# Side-chain chemistry at a strand of Pmp20

An exposed β-strand offers backbone hydrogen bonds that many sequences could satisfy, so specific recognition must come from the side chains around it. This was the problem posed by peroxisomal membrane associated protein 20 (Pmp20) of Schizosaccharomyces pombe, where such a strand lay beside a largely nonpolar N-terminus and an acidic loop. Mutants of a 95-residue minibinder were each compared with the incumbent, the best design up to that point. Binding was never measured, and all structures and outcomes described here were computed predictions.

Target sequence: MVAVGSTLPKVTLWENKPEEVVEFPSQGKFIIVGVPGAFTPPCSSQVPGYIANEKQFAAKGISGIYVVAVNDVFVTKAWKKSFDGGEQSGVHFVADWNGEFTKAFDAGFDASGLLGPLRSKRYAAVVENGKVVKVFIENEVTDVDISSADKVLSSL

Starting binder: MSISIEVEITDPKTGEVYVSSFSVDSPERLEELLKELMQSIKKRGVDKIEVRVRADDPEKARELAELIVRIFKELGFTNIRVEIRGNEIRVTAEL

The predicted pose of the binder on its target:
Amino acid sequence: MVAVGSTLPKVTLWENKPEEVVEFPSQGKFIIVGVPGAFTPPCSSQVPGYIANEKQFAAKGISGIYVVAVNDVFVTKAWKKSFDGGEQSGVHFVADWNGEFTKAFDAGFDASGLLGPLRSKRYAAVVENGKVVKVFIENEVTDVDISSADKVLSSL
Amino acid sequence: MSISIEVEITDPKTGEVYVSSFSVDSPERLEELLKELMQSIKKRGVDKIEVRVRADDPEKARELAELIVRIFKELGFTNIRVEIRGNEIRVTAEL
């Protein structure tokens, strides 16, 4: 499982287009939101809270929010655009198309019965100066509770 | 059943505080979670831990406290202290 005190995996991630690489900040405080899959109903119910609360997160010192899904960049880009205010949002919609980040972060589960061989568990991680300092892991991948924007924000 | 768990560790060198939050639906799942988590914590050299649990009611809280204490003893933790306030449990321990 995702462990506090650990550093982030050095694994390539993408956003917007196939040649555009995501680099996580080495300093400061930001949030990773792991989700089982773009466009799925629970994931799509969770994300609007992060978009709507960008300013409140920034007021708490959060420099960025990175929604990570085991999907390709064309899917995550389209998913971002599907939300009201999505295109204007500073929230990063990040593609872990080969699942290597999710696997190295120990956040994967076998979704073969529904979504595919490897998908991300539902979690939120607060990263400070390159280390995971808080983590919120849902019991079921379909639950949106402790990893919701409101719950994570209230913990800061 | 819904069991909320927070596990807090402090880095002895830097004083940095780390918190892991989980929700589980059974005592068996709680046991699996704690065993996996404690093995990871031991590898990092952490020597103190605090576990906070919220149960559905005080009777379940007492049962979970006994389970947590058994797990900590099995894993070699010492100086195990338990506080129970209603449906909330706080267990601290050392390695």

In the starting model, V19 and S21 in the binder's second strand paired through their backbones with target V133, V135 and I137. Binder F22, together with L33, E36 and L37 of the first helix, gathered around target M1.

## 1. Y18->V

Binder Y18, in the second strand, lay against target V4, G5, V132 and V133. In predicted binding, the Y18->V mutant was essentially unchanged, and the incumbent stayed. Valine reached only target V4 and G5, while binder E16 and R44 picked up contacts with target K131 and S6, respectively. The ring's wider reach was apparently dispensable or compensated.

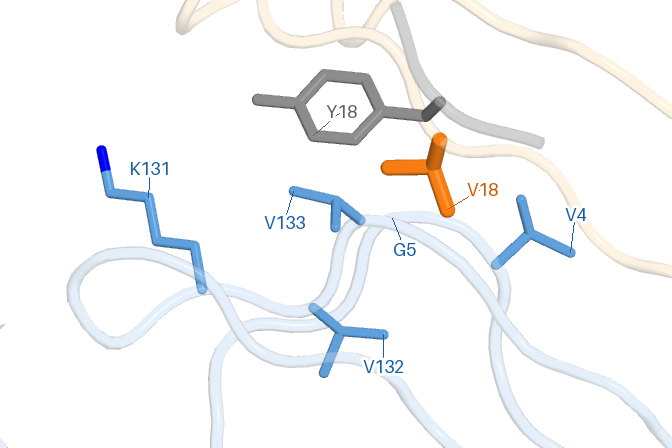
Y18->V near target V4, G5, K131, V132 and V133, with the old side chain gray, the new one orange and target residues blue. These views use one predicted model apiece and draw its polar contacts as dashes; the discussion ignores those that don't recur across predictions.

## 2. S4->Y and S20->Y

Binder S4, in the first strand, had no stable partner, and S20, in the second, only grazed target V4 and V135. With both tyrosines in place, the mutant was predicted to outbind the incumbent by a wide margin and replaced it.

Binder Y4 hydrogen-bonded to target D145 and rested against it and I146. Binder Y20 contacted target M1, A3, V4 and V135 and hydrogen-bonded to the backbone of V2 and V4. Tyrosine probably spanned gaps that serine could not, adding nonpolar surface while keeping a hydroxyl, although the gain could not be divided between the substitutions.

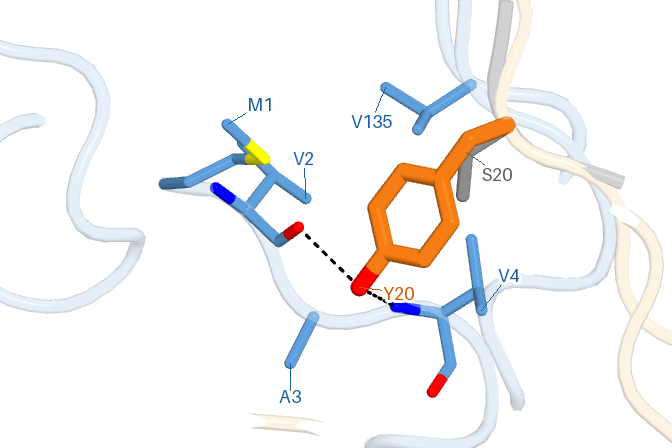
S20->Y beside target M1, V2, A3, V4 and V135.

## 3. S21->M

Binder S21 paired with the backbone of target V135 and I137 and touched F136. Computed affinity following S21->M turned out about the same, and serine was retained. Methionine preserved the pairing and reached target K134, while binder Y20 lost contact with target V135. Backbone pairing requires no particular side chain, which may explain the tolerance.

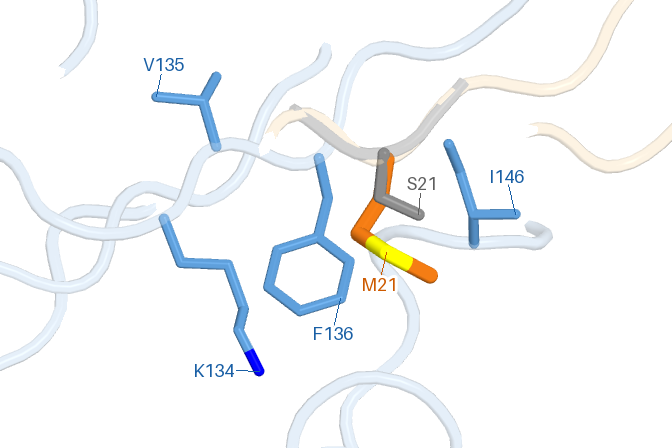
S21->M beside target K134, V135, F136 and I146.

## 4. S21->F and E50->T

The same pairing serine was replaced along with binder E50, a third-strand residue without lasting target contact. Together, S21->F and E50->T moved predicted binding little, and neither was kept. Binder F21 met target K134, F136, I146 and S155. Elsewhere, contacts were traded: binder Y4 and S23 gained hydrogen bonds to target K151 and N139, while binder I9, V19 and Y20 parted from target V4, K134 and A3. These shifts may have offset one another.

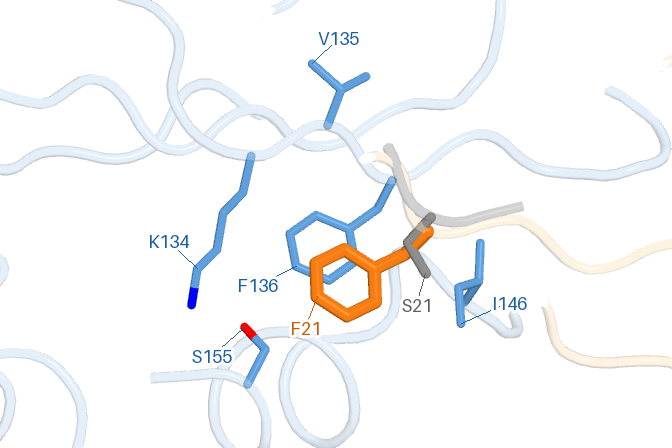
S21->F among target K134, V135, F136, I146 and S155.

## 5. S21->F and R44->Q

Here the substitution at S21 accompanied one at binder R44, which hydrogen-bonded from the first helix to the backbone of target V4. In modelled binding, the mutant was improved, and it became the incumbent.

Binder F21 again spread across target K134, F136, I146 and S155, a plausible setting for an aromatic ring, whereas Q44 merely brushed target V4. Because F21 had made those contacts without benefit in the previous mutant, they did not explain the gain, and neither substitution could be credited alone.

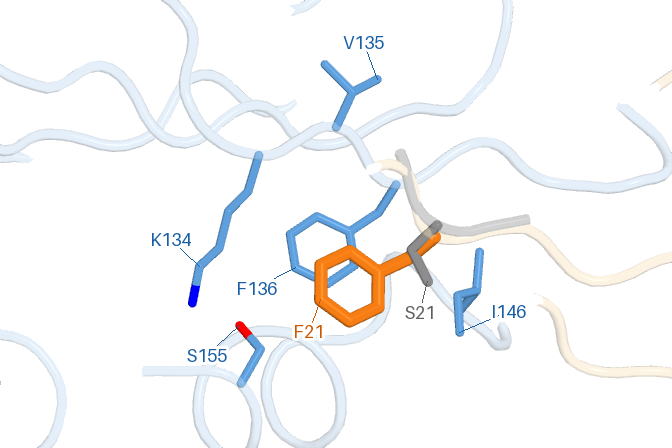
S21->F with target K134, V135, F136, I146 and S155 around it.

## 6. Y20->F

Binder Y20 lay against target A3, V4 and V135 and hydrogen-bonded to the V4 backbone. With Y20->F in place, the binder was predicted to fall far short of the incumbent, so tyrosine stayed.

Phenylalanine still touched target V4 and V135 but lost the hydrogen bond and the A3 contact. The bond from binder D25 to target N139 also disappeared. Since only a hydroxyl had been removed, that group probably anchored the ring against the target's N-terminal backbone.

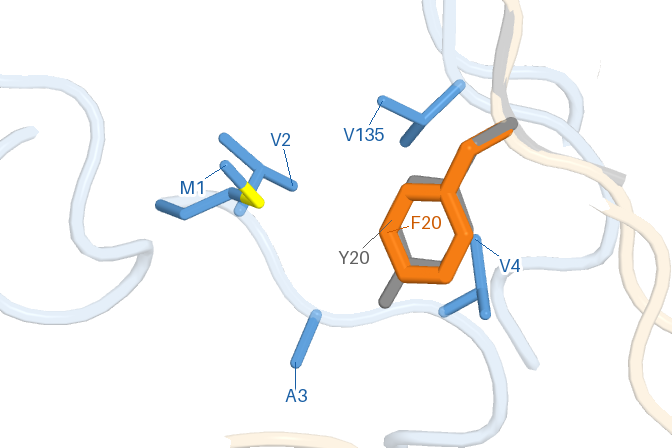
Y20->F beside target M1, V2, A3, V4 and V135.

## 7. S2->R and S40->R

Neither binder S2, in the N-terminal loop, nor S40, in the first helix, consistently touched the target. Predicted affinity following S2->R and S40->R proved much the same, and the incumbent stood. Binder R2 formed salt bridges with target D143 and D145, and R40 with target D106. Exposed charge pairs often barely repay the cost of shedding water, which may have applied here.

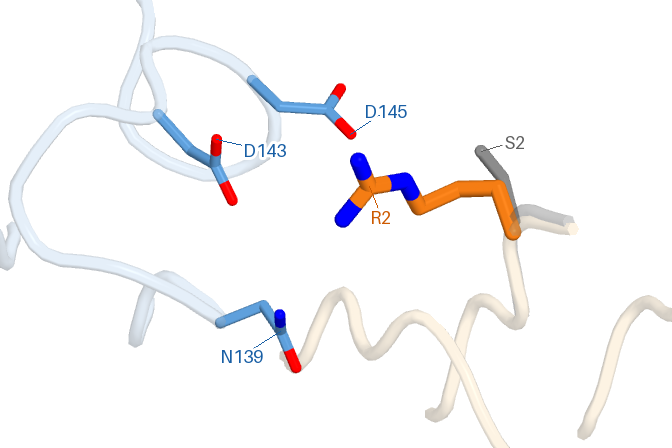
S2->R near target N139, D143 and D145.

## 8. S23->N and K60->L

Binder S23, in the second strand, shared a backbone hydrogen bond with target N139, while K60, in the second helix, had no regular partner. Overall, S23->N and K60->L pushed computed binding neither up nor down and were set aside. Binder N23 hydrogen-bonded to target D145 and the N139 backbone and touched I146, while L60 stayed uninvolved and Y20 lost target V135. Asparagine seemed to fit this polar loop without a clear net benefit.

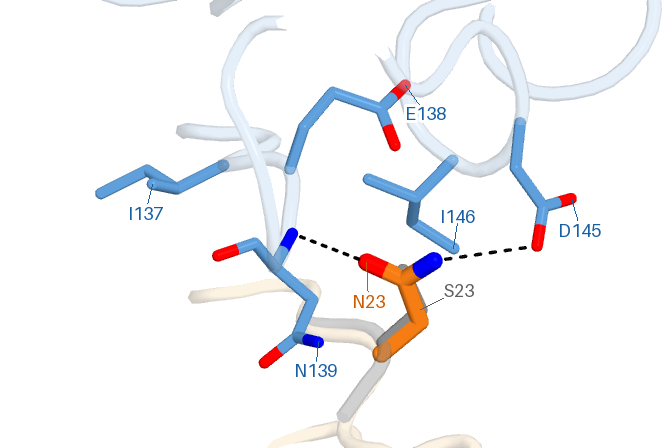
S23->N near target I137, E138, N139, D145 and I146.

## 9. S2->R and K60->L

Binder S2 and K60 both lacked stable target contacts. In predicted binding, the mutant carrying S2->R and K60->L was comparable to the incumbent, which remained. Binder R2 paired with target D143, S23 gained a hydrogen bond to target D145, and L60 found no partner. Charge complementarity again appeared insufficient.

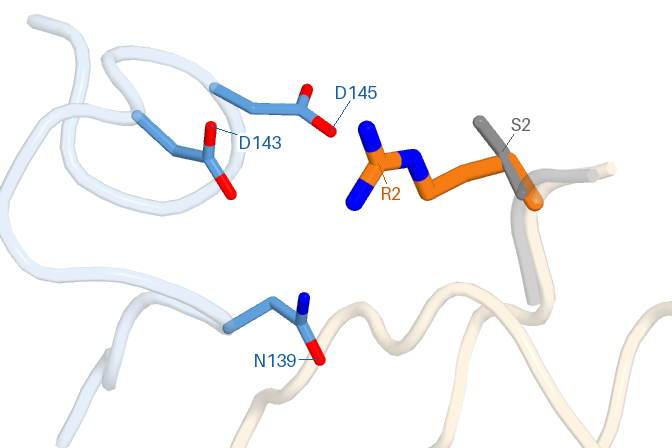
S2->R alongside target N139, D143 and D145.

## 10. S2->R, S23->N and K60->L

Of these binder residues, only S23 engaged the target, through the N139 backbone. With all three substitutions in place, the binder was predicted to outbind the incumbent slightly and was carried forward.

Binder R2 formed salt bridges with target D143 and D145. Binder N23 hydrogen-bonded to target E138, D145 and the N139 backbone and touched I146, while L60 remained outside the interface. Neither R2 nor N23 had helped with only L60 for company, suggesting a small joint contribution at the acidic loop.

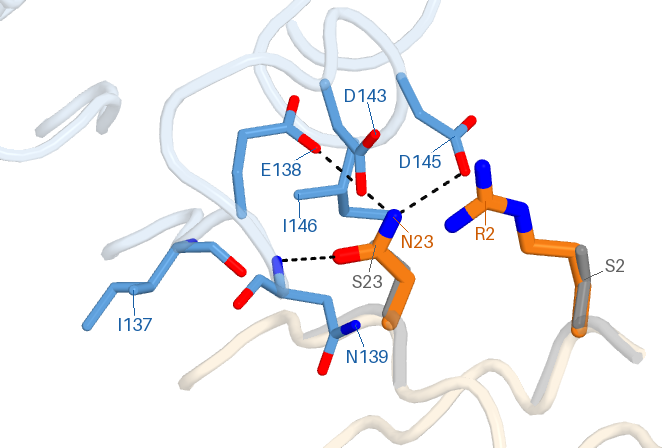
S23->N and S2->R beside target I137, E138, N139, D143, D145 and I146.

## 11. L33->Q, S40->R and Q44->R

In the binder's first helix, L33 lightly touched target M1, S40 had no steady partner, and Q44 skimmed target A3 and V4. Modelled affinity following the three substitutions turned out far lower, and the mutant was discarded.

Binder R40 bonded to target D106 and the M1 backbone, R44 bonded to the target V4 backbone, and Q33 grazed target M1 and N139. However, binder Y4, F21 and F22 lost target I146, S155 and M1, respectively. Replacing a nonpolar leucine may have disturbed the helix's support for the sheet, though this mutant alone could not establish the cause.

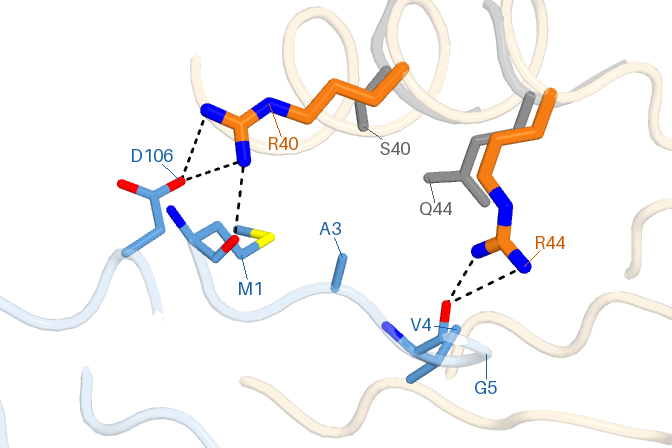
Q44->R and S40->R near target M1, A3, V4, G5 and D106.

## 12. Y18->V, Y20->M and F21->D

Along the binder's second strand, Y18 contacted target V4, G5 and V133, Y20 held target A3 and V4, and F21 covered the patch around target F136. Replacing all three drove predicted binding sharply downward, and the incumbent was kept. The mutant could not be placed reliably, so no new contacts could be assigned. Loss of the Y20 hydroxyl and a charge facing nonpolar surface were plausible causes that could not be separated.

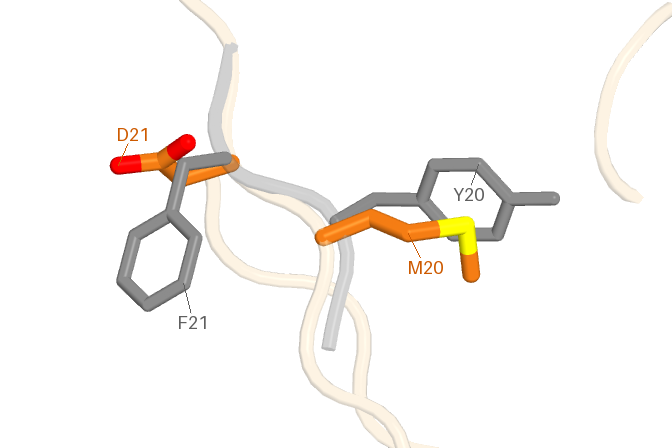
F21->D and Y20->M, with the old binder laid onto the new pose and no target residue near enough to draw.

## 13. S40->R, Q44->R and L60->K

Binder S40 and L60 lacked persistent contacts, and Q44 only brushed target A3 and V4. With the three substitutions in place, the binder was predicted to roughly match the incumbent and did not replace it. Binder R40 touched target M1 and paired with D106, and R44 bonded to the target V4 backbone. Binder Y20 regained target V135 and the V2 backbone. These additions left the neutral result unexplained.

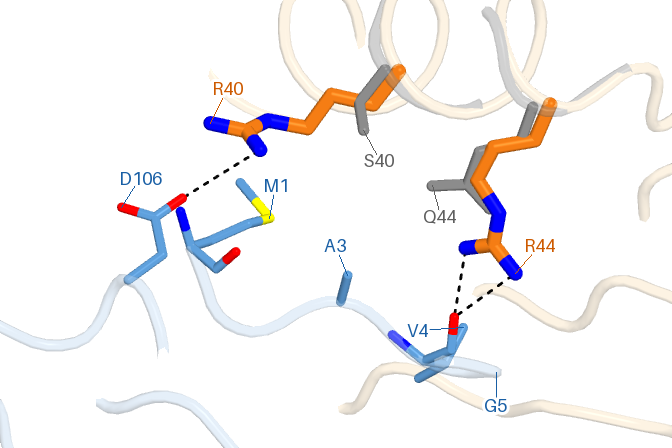
Q44->R and S40->R beside target M1, A3, V4, G5 and D106.

## 14. S40->R and Q44->R

The uninvolved binder S40 and marginally engaged Q44 were replaced again, now with L60 retained. The pair left computed binding about where it was and was not adopted. The new contacts repeated those of mutant 13, suggesting that position 60 mattered little. Mutant 11 differed from this one only by L33->Q, which implicated that substitution in the large predicted loss, at least alongside these arginines.

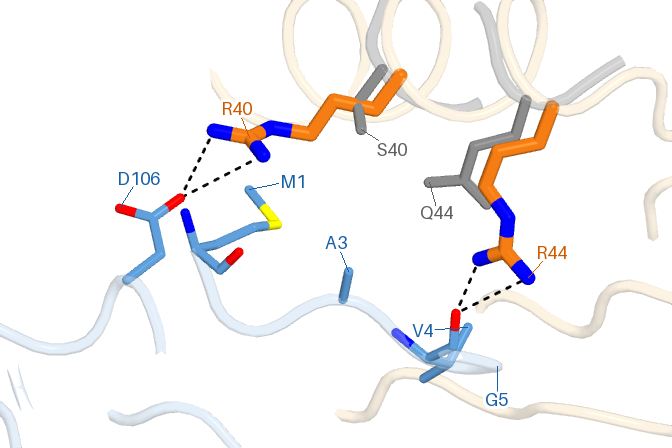
Q44->R and S40->R with target M1, A3, V4, G5 and D106.

## The resulting design and the preferences of the site

Mutant 10 was the best design overall, carrying S2->R, S4->Y, S20->Y, S21->F, S23->N, R44->Q and K60->L. Its interface was modelled with confidence, and its predicted binding far exceeded that of the start.

Final binder: MRIYIEVEITDPKTGEVYVYFFNVDSPERLEELLKELMQSIKKQGVDKIEVRVRADDPELARELAELIVRIFKELGFTNIRVEIRGNEIRVTAEL

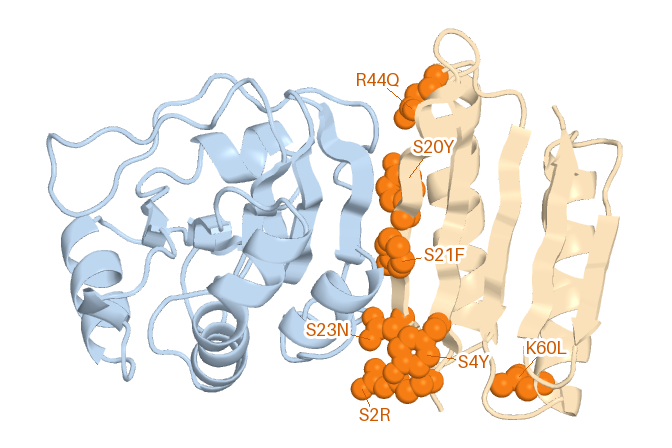
The final complex, with the target pale blue, the binder pale orange and side chains that differ from the start as orange spheres.

The predictions favored a strand pairing through binder positions 19 and 21 with target V133, V135 and I137, flanked by aromatic side chains. The clearest preference was tyrosine at position 20, whose hydroxyl could reach the target's N-terminal backbone. Binder Y4, near target D145 and I146, and F21, near target F136, were supported only as parts of combinations. Binder R2 and N23 together offered a slight advantage at the acidic loop, while position 18 tolerated valine.

The predictions disfavored removing the hydroxyl of binder Y20, replacing Y18, Y20 and F21 together, and exchanging nonpolar L33 for glutamine in the background tested. Added salt bridges did not by themselves raise predicted affinity, so the favored binder kept its strand pairing, anchoring tyrosine and helix leucine, with polar contacts as a modest refinement.